Fitting a minibinder to 5-carboxymethyl-2-hydroxymuconate delta-isomerase

This site on 5-carboxymethyl-2-hydroxymuconate delta-isomerase mixes nonpolar side chains with exposed backbone groups and charged residues. A binder has to cover the greasy surface without leaving polar groups cut off from both water and hydrogen-bond partners. All structures and outcomes here are computed predictions, not experimental findings.

Target sequence: MKSSNTICGPGDPIQLPPNSTQVDYEAEFAVVIGKGGTRIPEESAYEHVAGYMILHDVTARDMQFGDKQWFRGKSCDTFAPTGPWIVTRDEVPDPHNLRISLTLNGETMQDSSTSNLIFKVPYLVSYLSQSLTWKAGDLISTGTPPGVGVFRKPQVFMKAGDSASVTVEGLGTLTNPVVGAPRN

Starting binder, 67 residues: LNERFIYHLVYGKIGDETPPKILSVEPVKDGNVTRVYVKARDKDGNIRRFLITFDAEEDLLSIEQLR

Here is the predicted structure of the unmutated complex.
């Protein structure tokens, strides 16, 4: 779950917060709602999908584990790069067979497939709609593949001067530079 | 209407690496639907025109490129 202040676009910098040393990458395939609703059955879930786009679910691991709640670690300004565009549902006949990868400075850190998602698109649309009302334009995060930096040995975190790129087959590539916190 | 949603839909239909420039967004109500006419300039300077249709609940019904 991320708050609206996190959203930024292609090429916008990911800003490292001054109070974290463990800012991590997470490549995600995201669902874009096109038709609103609540309590949506799985059988009709795709009728509510406009299409898909890429999400980079940036996370401060020291905040995430230190708080014992994931919200703050995922809610810093610029921590939800999204884009570059929406690919409409009709152009993606099988959303569960797309390669998904992330590179950090050109080095592959995550490389998987949307076929490995534990929770499929119809389930996510339906399940979340039992607790909230979807509106056209809403995004659903579907989770991230293996290879996040906190669980690597040695651990890898993003630092100022890095460039992160997320690619999902058929959806393009989302690239954002990483910069240090602004001085105040 | 959600301008960011409209922008990302149009950008995706153009499909250029370089973002298009949106020149106009003109919603026109027609009974129970809203027709949104979008004019954009692509990376090569070509004018692209789109029609996006929403229902009364602002749900997306269709997007098509116009000639």
């Amino acid at each position: 779950m991320k708050s609206s202040n996190t959203i930024c676009g292609p090429g916008d910098p990911i800003q490292l917060p001054p109070n974290s040393t463990q800012v991590d990458y997470e490549a995600e395939f995201a669902v874009v709602i096109g038709k609103g609703g609540t309590r949506i059955p799985e059988e009709s879930a795709y009728e509510h999908v406009a299409g898909y786009m890429i999400l980079h679910d940036v996370t401060a691991r020291d905040m995430q584990f230190g708080d014992k709640q994931w919200f703050r670690g995922k809610s810093c300004d610029t921590f939800a790069p999204t884009g570059p565009w929406i690919v409409t549902r009709d152009e993606v006949p099988d959303p569960h067979n797309l390669r998904i990868s992330l590179t950090l400075n050109g080095e592959t850190m995550q490389d998987s497939s949307t076929s490995n998602l534990i929770f499929k698109v119809p389930y996510l649309v339906s399940y979340l709609s039992q607790s909230l009302t979807w509106k056209a334009g809403d995004l659903i995060s579907t989770g991230t593949p293996p290879g996040v930096g906190v669980f690597r040995k040695p651990q890898v975190f993003m630092k100022a001067g890095d460039s992160a790129s997320v690619t999902v087959e058929g959806l393009g590539t989302l690239t954002n530079p990483v910069v240090g916190a602004p001085r105040n | 209407l959600n301008e960011r949603f409209i922008y990302h839909l149009v950008y995706g239909k153009i499909g250029d690496e370089t973002p298009p420039k949106i020149l106009s967004v003109e919603p026109v109500k027609d009974g129970n639907v809203t027709r949104v006419y979008v004019k954009a300039r692509d990376k090569d300077g070509n004018i692209r025109r789109f029609l996006i249709t929403f229902d009364a609940e602002e749900d997306l019904l269709s997007i098509e490129q116009l000639r």

The binder's first helix lays Phe5, His8 and Leu9 around target Ile86, while its Lys13 reaches target Thr88 and Glu91. A binder loop carrying Asp59 and Leu60 meets the target loop from Gly34 to Gly36. Each design below modifies the best binder so far, called the template.

The first substitution is Y11L, at a helix tyrosine that rests against target Trp85. Predicted affinity rises sharply, and this design becomes the template. Leucine lies against the same tryptophan, so the contacts alone do not explain the size of the gain.

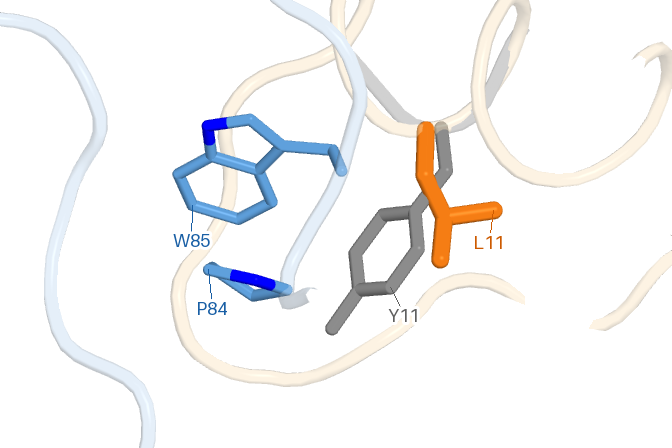
Y11L beside target Pro84 and Trp85, with the old side chain in gray, the new one in orange and target residues in blue. In every panel, a dashed line is a polar contact in that particular model; the text goes by what most predictions agree on, which may be fewer bonds.

H8L replaces a helix histidine that touches target Met53, Trp85 and Ile86 and shares a backbone hydrogen bond with Ile86. The design is superior by the score and is carried forward. Leucine keeps these contacts, and binder Arg4 gains a hydrogen bond to target Thr82. A hydrocarbon side chain probably suits these nonpolar neighbors better than a polar imidazole does.

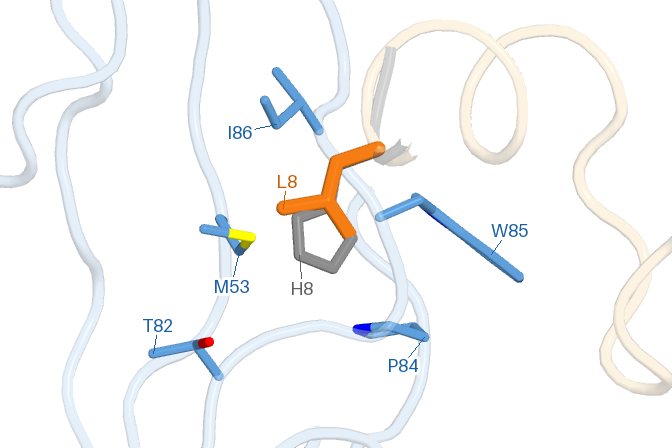
H8L with target Met53, Thr82, Trp85 and Ile86.

V36A shortens a valine in the binder's second strand that has no consistent contact with the target. It is predicted to be very harmful, and the template stays. The binder can no longer be placed reliably on the target. Valine favors strands and may help support the fold that presents the interface.

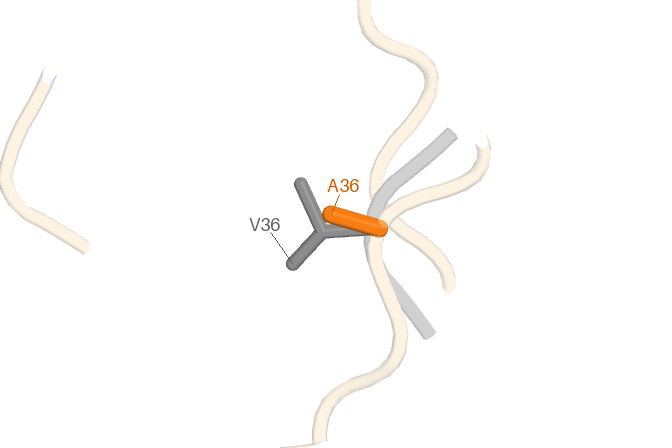
V36A in the binder, with no target residue near enough to draw.

F5L/L8V/D59S alters both the helix and the loop. Binder Phe5 covers target Val32, Ala50, Ile86, Ala136 and Gly137, and binder Leu8 sits against Met53, Trp85 and Ile86. Binder Asp59 leans on target Lys35 and hydrogen bonds to the Gly36 backbone. Predicted affinity falls steeply, and the set is dropped. No dependable binding arrangement emerges, and this design cannot tell us which substitution is responsible.

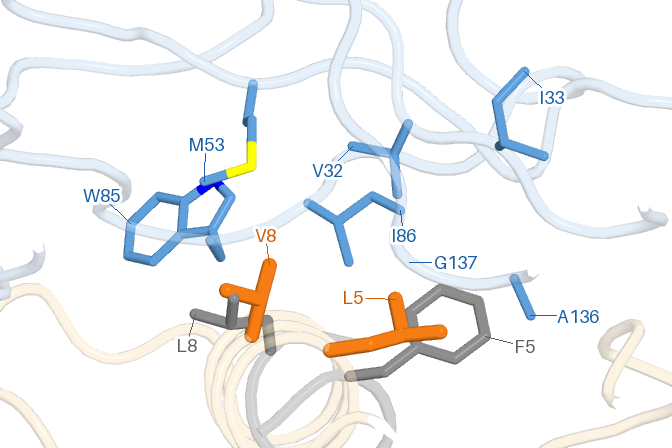
The F5L/L8V substitutions with target Val32, Met53, Trp85, Ile86 and Ala136.

R4A removes the helix arginine that hydrogen bonds to target Thr82. The result is inferior by the score, so Arg4 stays. Alanine makes no lasting target contact, although binder Lys13 now settles against target Thr88. The likely cost is the lost hydrogen bond, which a methyl group cannot supply.

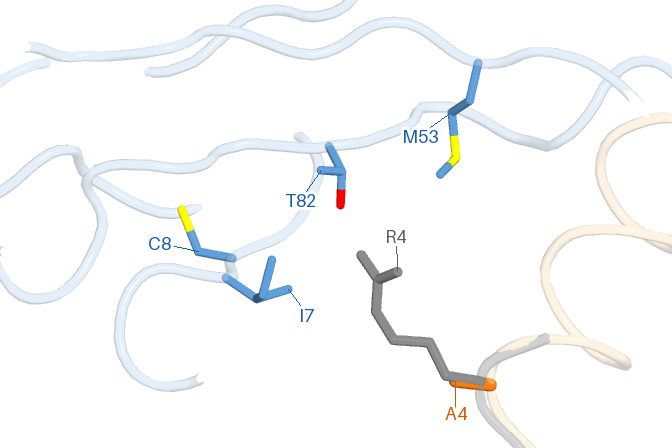
R4A near target Ile7, Cys8, Met53 and Thr82.

Next comes F5L alone, replacing the ring that spans the target patch from Val32, Ala50 and Ile86 to Ala136 and Gly137. It is predicted to be harmless but offers no gain, and the template keeps Phe5. Leucine reaches only Ala136 and Gly137, while binder Asn2 picks up a hydrogen bond to the Ala136 backbone, perhaps offsetting the reduced coverage. The earlier triple substitution therefore probably suffers from L8V, D59S or the combination.

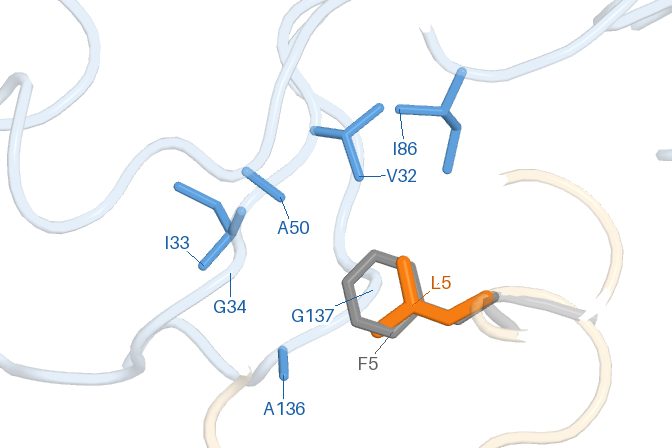
F5L with target Val32, Ala50, Ile86, Ala136 and Gly137.

L11I swaps in an isomer of a leucine that, in the current template, only grazes target Pro84 and Trp85. This is predicted to diminish binding and is not kept. Isoleucine does lie against Trp85, and binder Lys13 gains contact with target Thr88, so lost contact is an unlikely cause. One possibility is that a beta-branched side chain sits less comfortably in the helix.

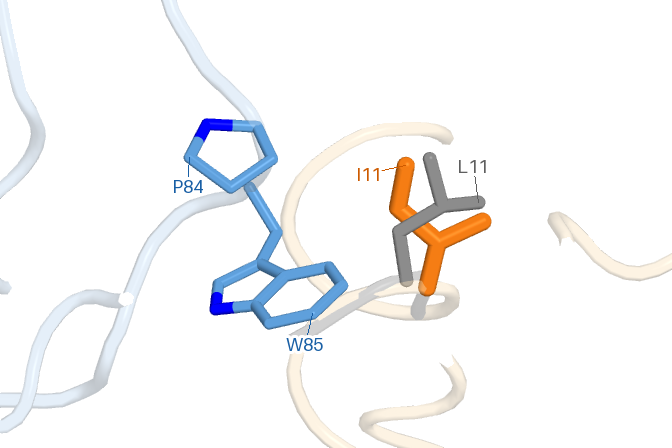
L11I next to target Pro84 and Trp85.

L11R puts a long, charged side chain in place of that same leucine at the edge of target Pro84 and Trp85. Predicted affinity is essentially unchanged, and the template stands. Arginine rests on Trp85. Its methylene groups and flat guanidinium can both lie against an aromatic ring, which may be why the charge is tolerated.

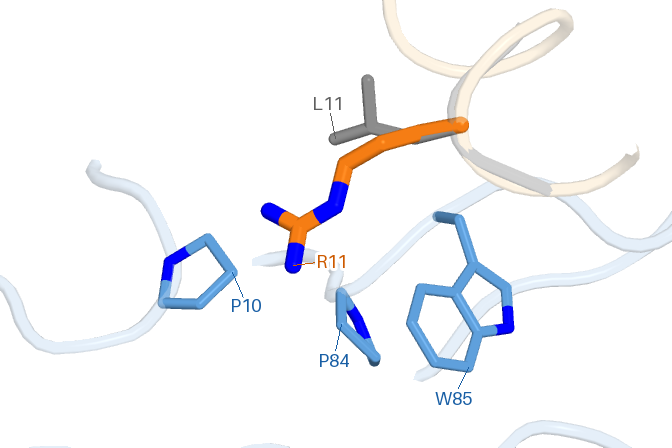
L11R with target Pro10, Pro84 and Trp85.

In the binder loop, D59L replaces the aspartate that contacts target Lys35 and bonds to the backbone of Gly36. The design is far inferior by the score and is set aside. Its position on the target becomes uncertain. Leucine is close to aspartate in size but has no side-chain oxygen, suggesting that this spot needs a hydrogen-bond partner.

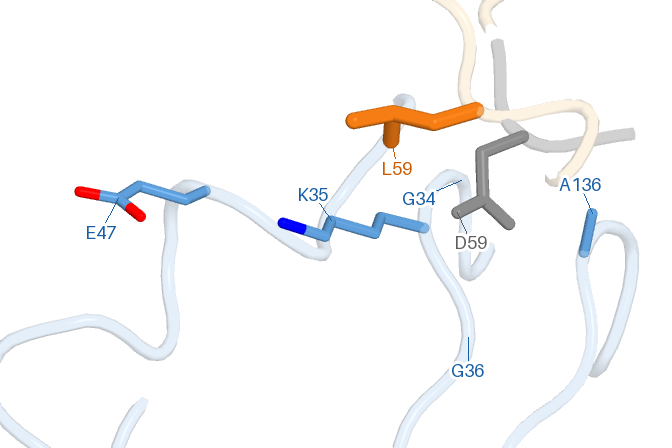
D59L near target Gly34, Lys35, Gly36, Glu47 and Ala136.

L8P changes the helix leucine that touches target Met53, Trp85 and Ile86. Predicted affinity falls a long way, so Leu8 remains. Proline still meets Trp85 and Ile86 and keeps the backbone hydrogen bond, presumably through its carbonyl. However, it loses Met53, and binder Arg4 loses its bond to target Thr82. Proline has no amide hydrogen and probably distorts this part of the helix.

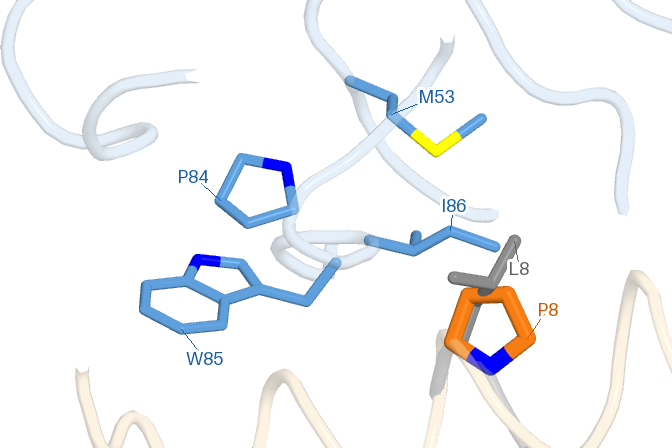
L8P with target Met53, Pro84, Trp85 and Ile86.

L11R/G15K/D59N changes binder Leu11 and the loop residue Gly15, which both just brush target Trp85, along with Asp59, the partner of target Lys35 and Gly36. Together the substitutions are predicted to boost binding, and this becomes the template. Arg11 and Lys15 both lie against Trp85, Lys15 forms a salt bridge with target Glu91, and Asn59 preserves the aspartate's contacts. Since L11R alone makes little difference, the salt bridge is a plausible source of the gain, but neither G15K nor D59N is isolated here.

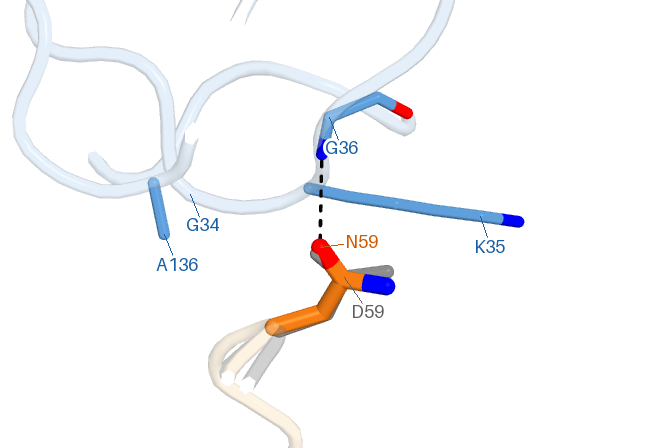
The D59N substitution with target Gly34, Lys35, Gly36 and Ala136.

K15F exchanges the loop lysine, which touches target Trp85 and pairs with Glu91, for an aromatic residue. The change is predicted to be harmful, and Lys15 is retained. Phenylalanine contacts target Trp85 and Leu171, and binder Leu60 gains contact with target Ala50, but the salt bridge is gone. The added nonpolar contact apparently does not repay the loss of the charge pair.

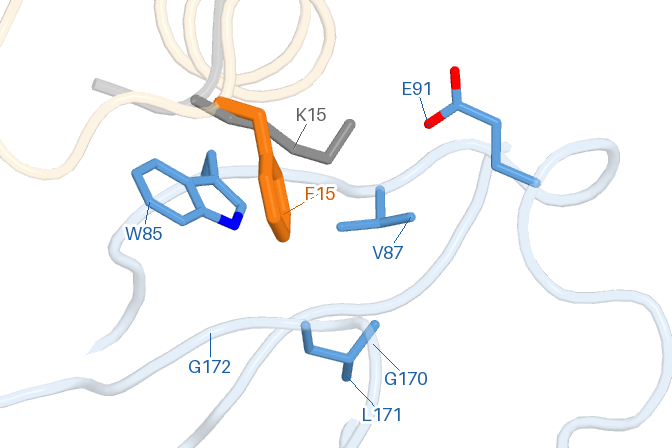
K15F among target Trp85, Val87, Glu91 and Leu171.

F5K places a lysine where the binder's phenyl ring covers target Val32, Ala50, Ile86, Ala136 and Gly137. It is predicted to diminish binding severely and is discarded. Lysine only skims Ala136 and Gly137. Elsewhere, binder Arg4, Leu8 and Leu60 lose side-chain bonding or packing with target Thr82, Met53 and Gly34, respectively. Burying a charge on this nonpolar patch is probably too costly, and the surrounding interface seems to loosen.

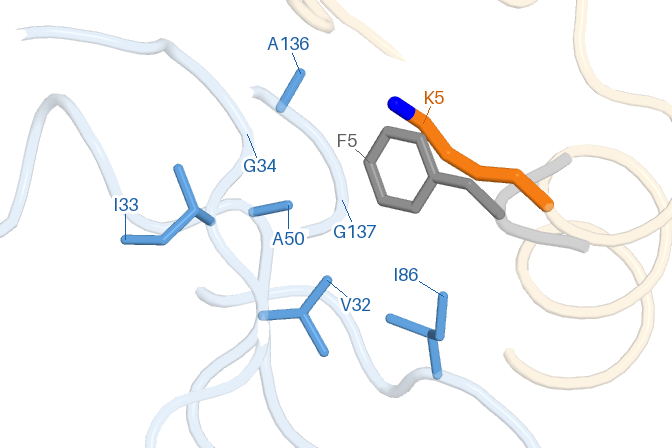
F5K with target Val32, Ala50, Ile86, Ala136 and Gly137.

L9W enlarges a helix leucine that sits on target Ile86. By the score this design is greatly inferior, leaving the template as it is. Tryptophan reaches target Ala50 and Thr88 as well as Ile86, but binder Phe5 loses Val32 and Ala50, and binder Leu60 no longer nestles against target Gly34. The bulky indole appears to win its contacts by displacing its neighbors.

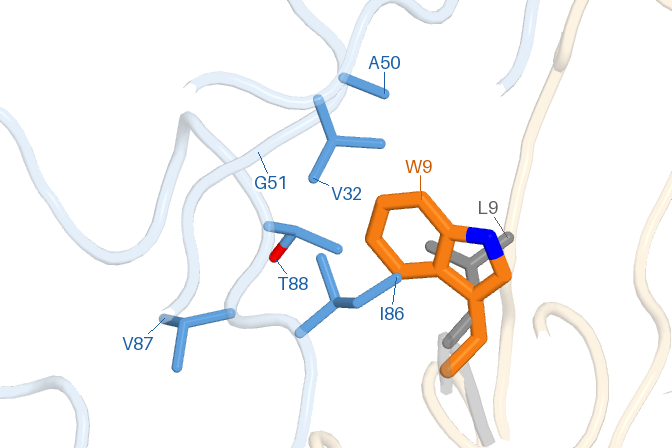
L9W near target Val32, Ala50, Ile86 and Thr88.

R11Y restores the original tyrosine in place of the arginine lying on target Trp85. Predicted affinity holds about level, and Arg11 stays. Tyrosine makes only glancing contact with target Pro84 and Trp85. Given the large gain from Y11L, the effect of this position seems to depend on the rest of the binder, which now differs at positions 8, 15 and 59. The contacts do not reveal how.

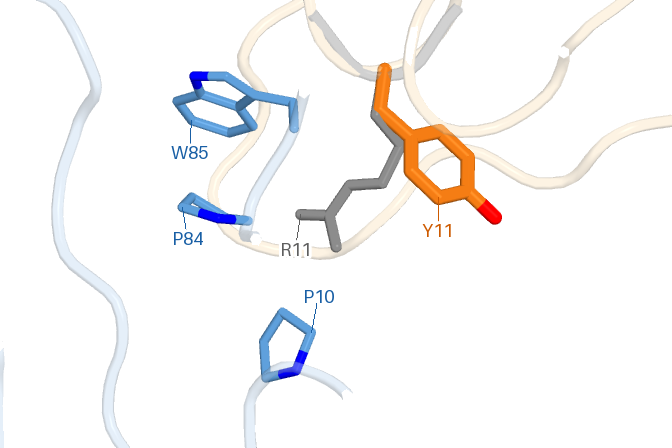
R11Y with target Pro10, Pro84 and Trp85.

The best design overall carries H8L/Y11R/G15K/D59N. It is far superior to the starting binder by the score, and its interface is modelled with confidence.

Final binder: LNERFIYLLVRGKIKDETPPKILSVEPVKDGNVTRVYVKARDKDGNIRRFLITFDAEENLLSIEQLR

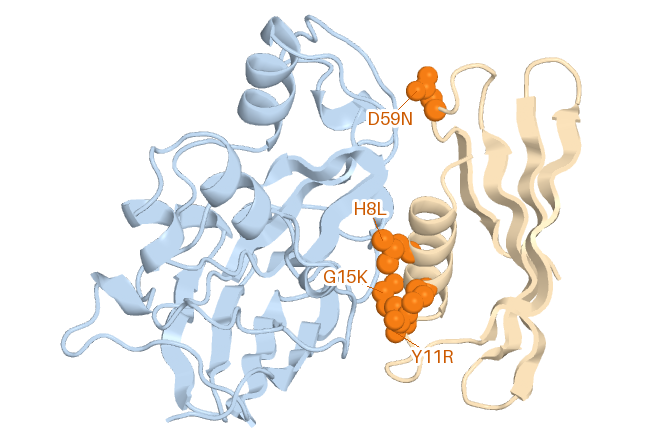
The final complex, with the target in pale blue, the binder in pale orange and the side chains changed by H8L/Y11R/G15K/D59N as orange spheres.

The predictions favor a helix with a nonpolar face over target Ile86 and its neighbors. That means phenylalanine or leucine at binder position 5 and leucine at 8 and 9, with the backbone of position 8 bonded to Ile86. Binder position 11, beside target Trp85, accepts leucine or arginine, does less well with isoleucine, and tolerates tyrosine in the final background.

Around that face, the favored binder residues are polar: Arg4 for target Thr82, Lys13 for Thr88 and Glu91, and Lys15 for Trp85 and Glu91. In the other contact loop, aspartate or asparagine at binder position 59 satisfies the target Gly36 backbone, while binder Leu60 pairs backbone to backbone with Gly34. The predictions argue against lysine at 5, proline at 8, a bulky ring at 9, nonpolar replacements at 4, 15 or 59, and trimming binder Val36, even though it lies outside the interface.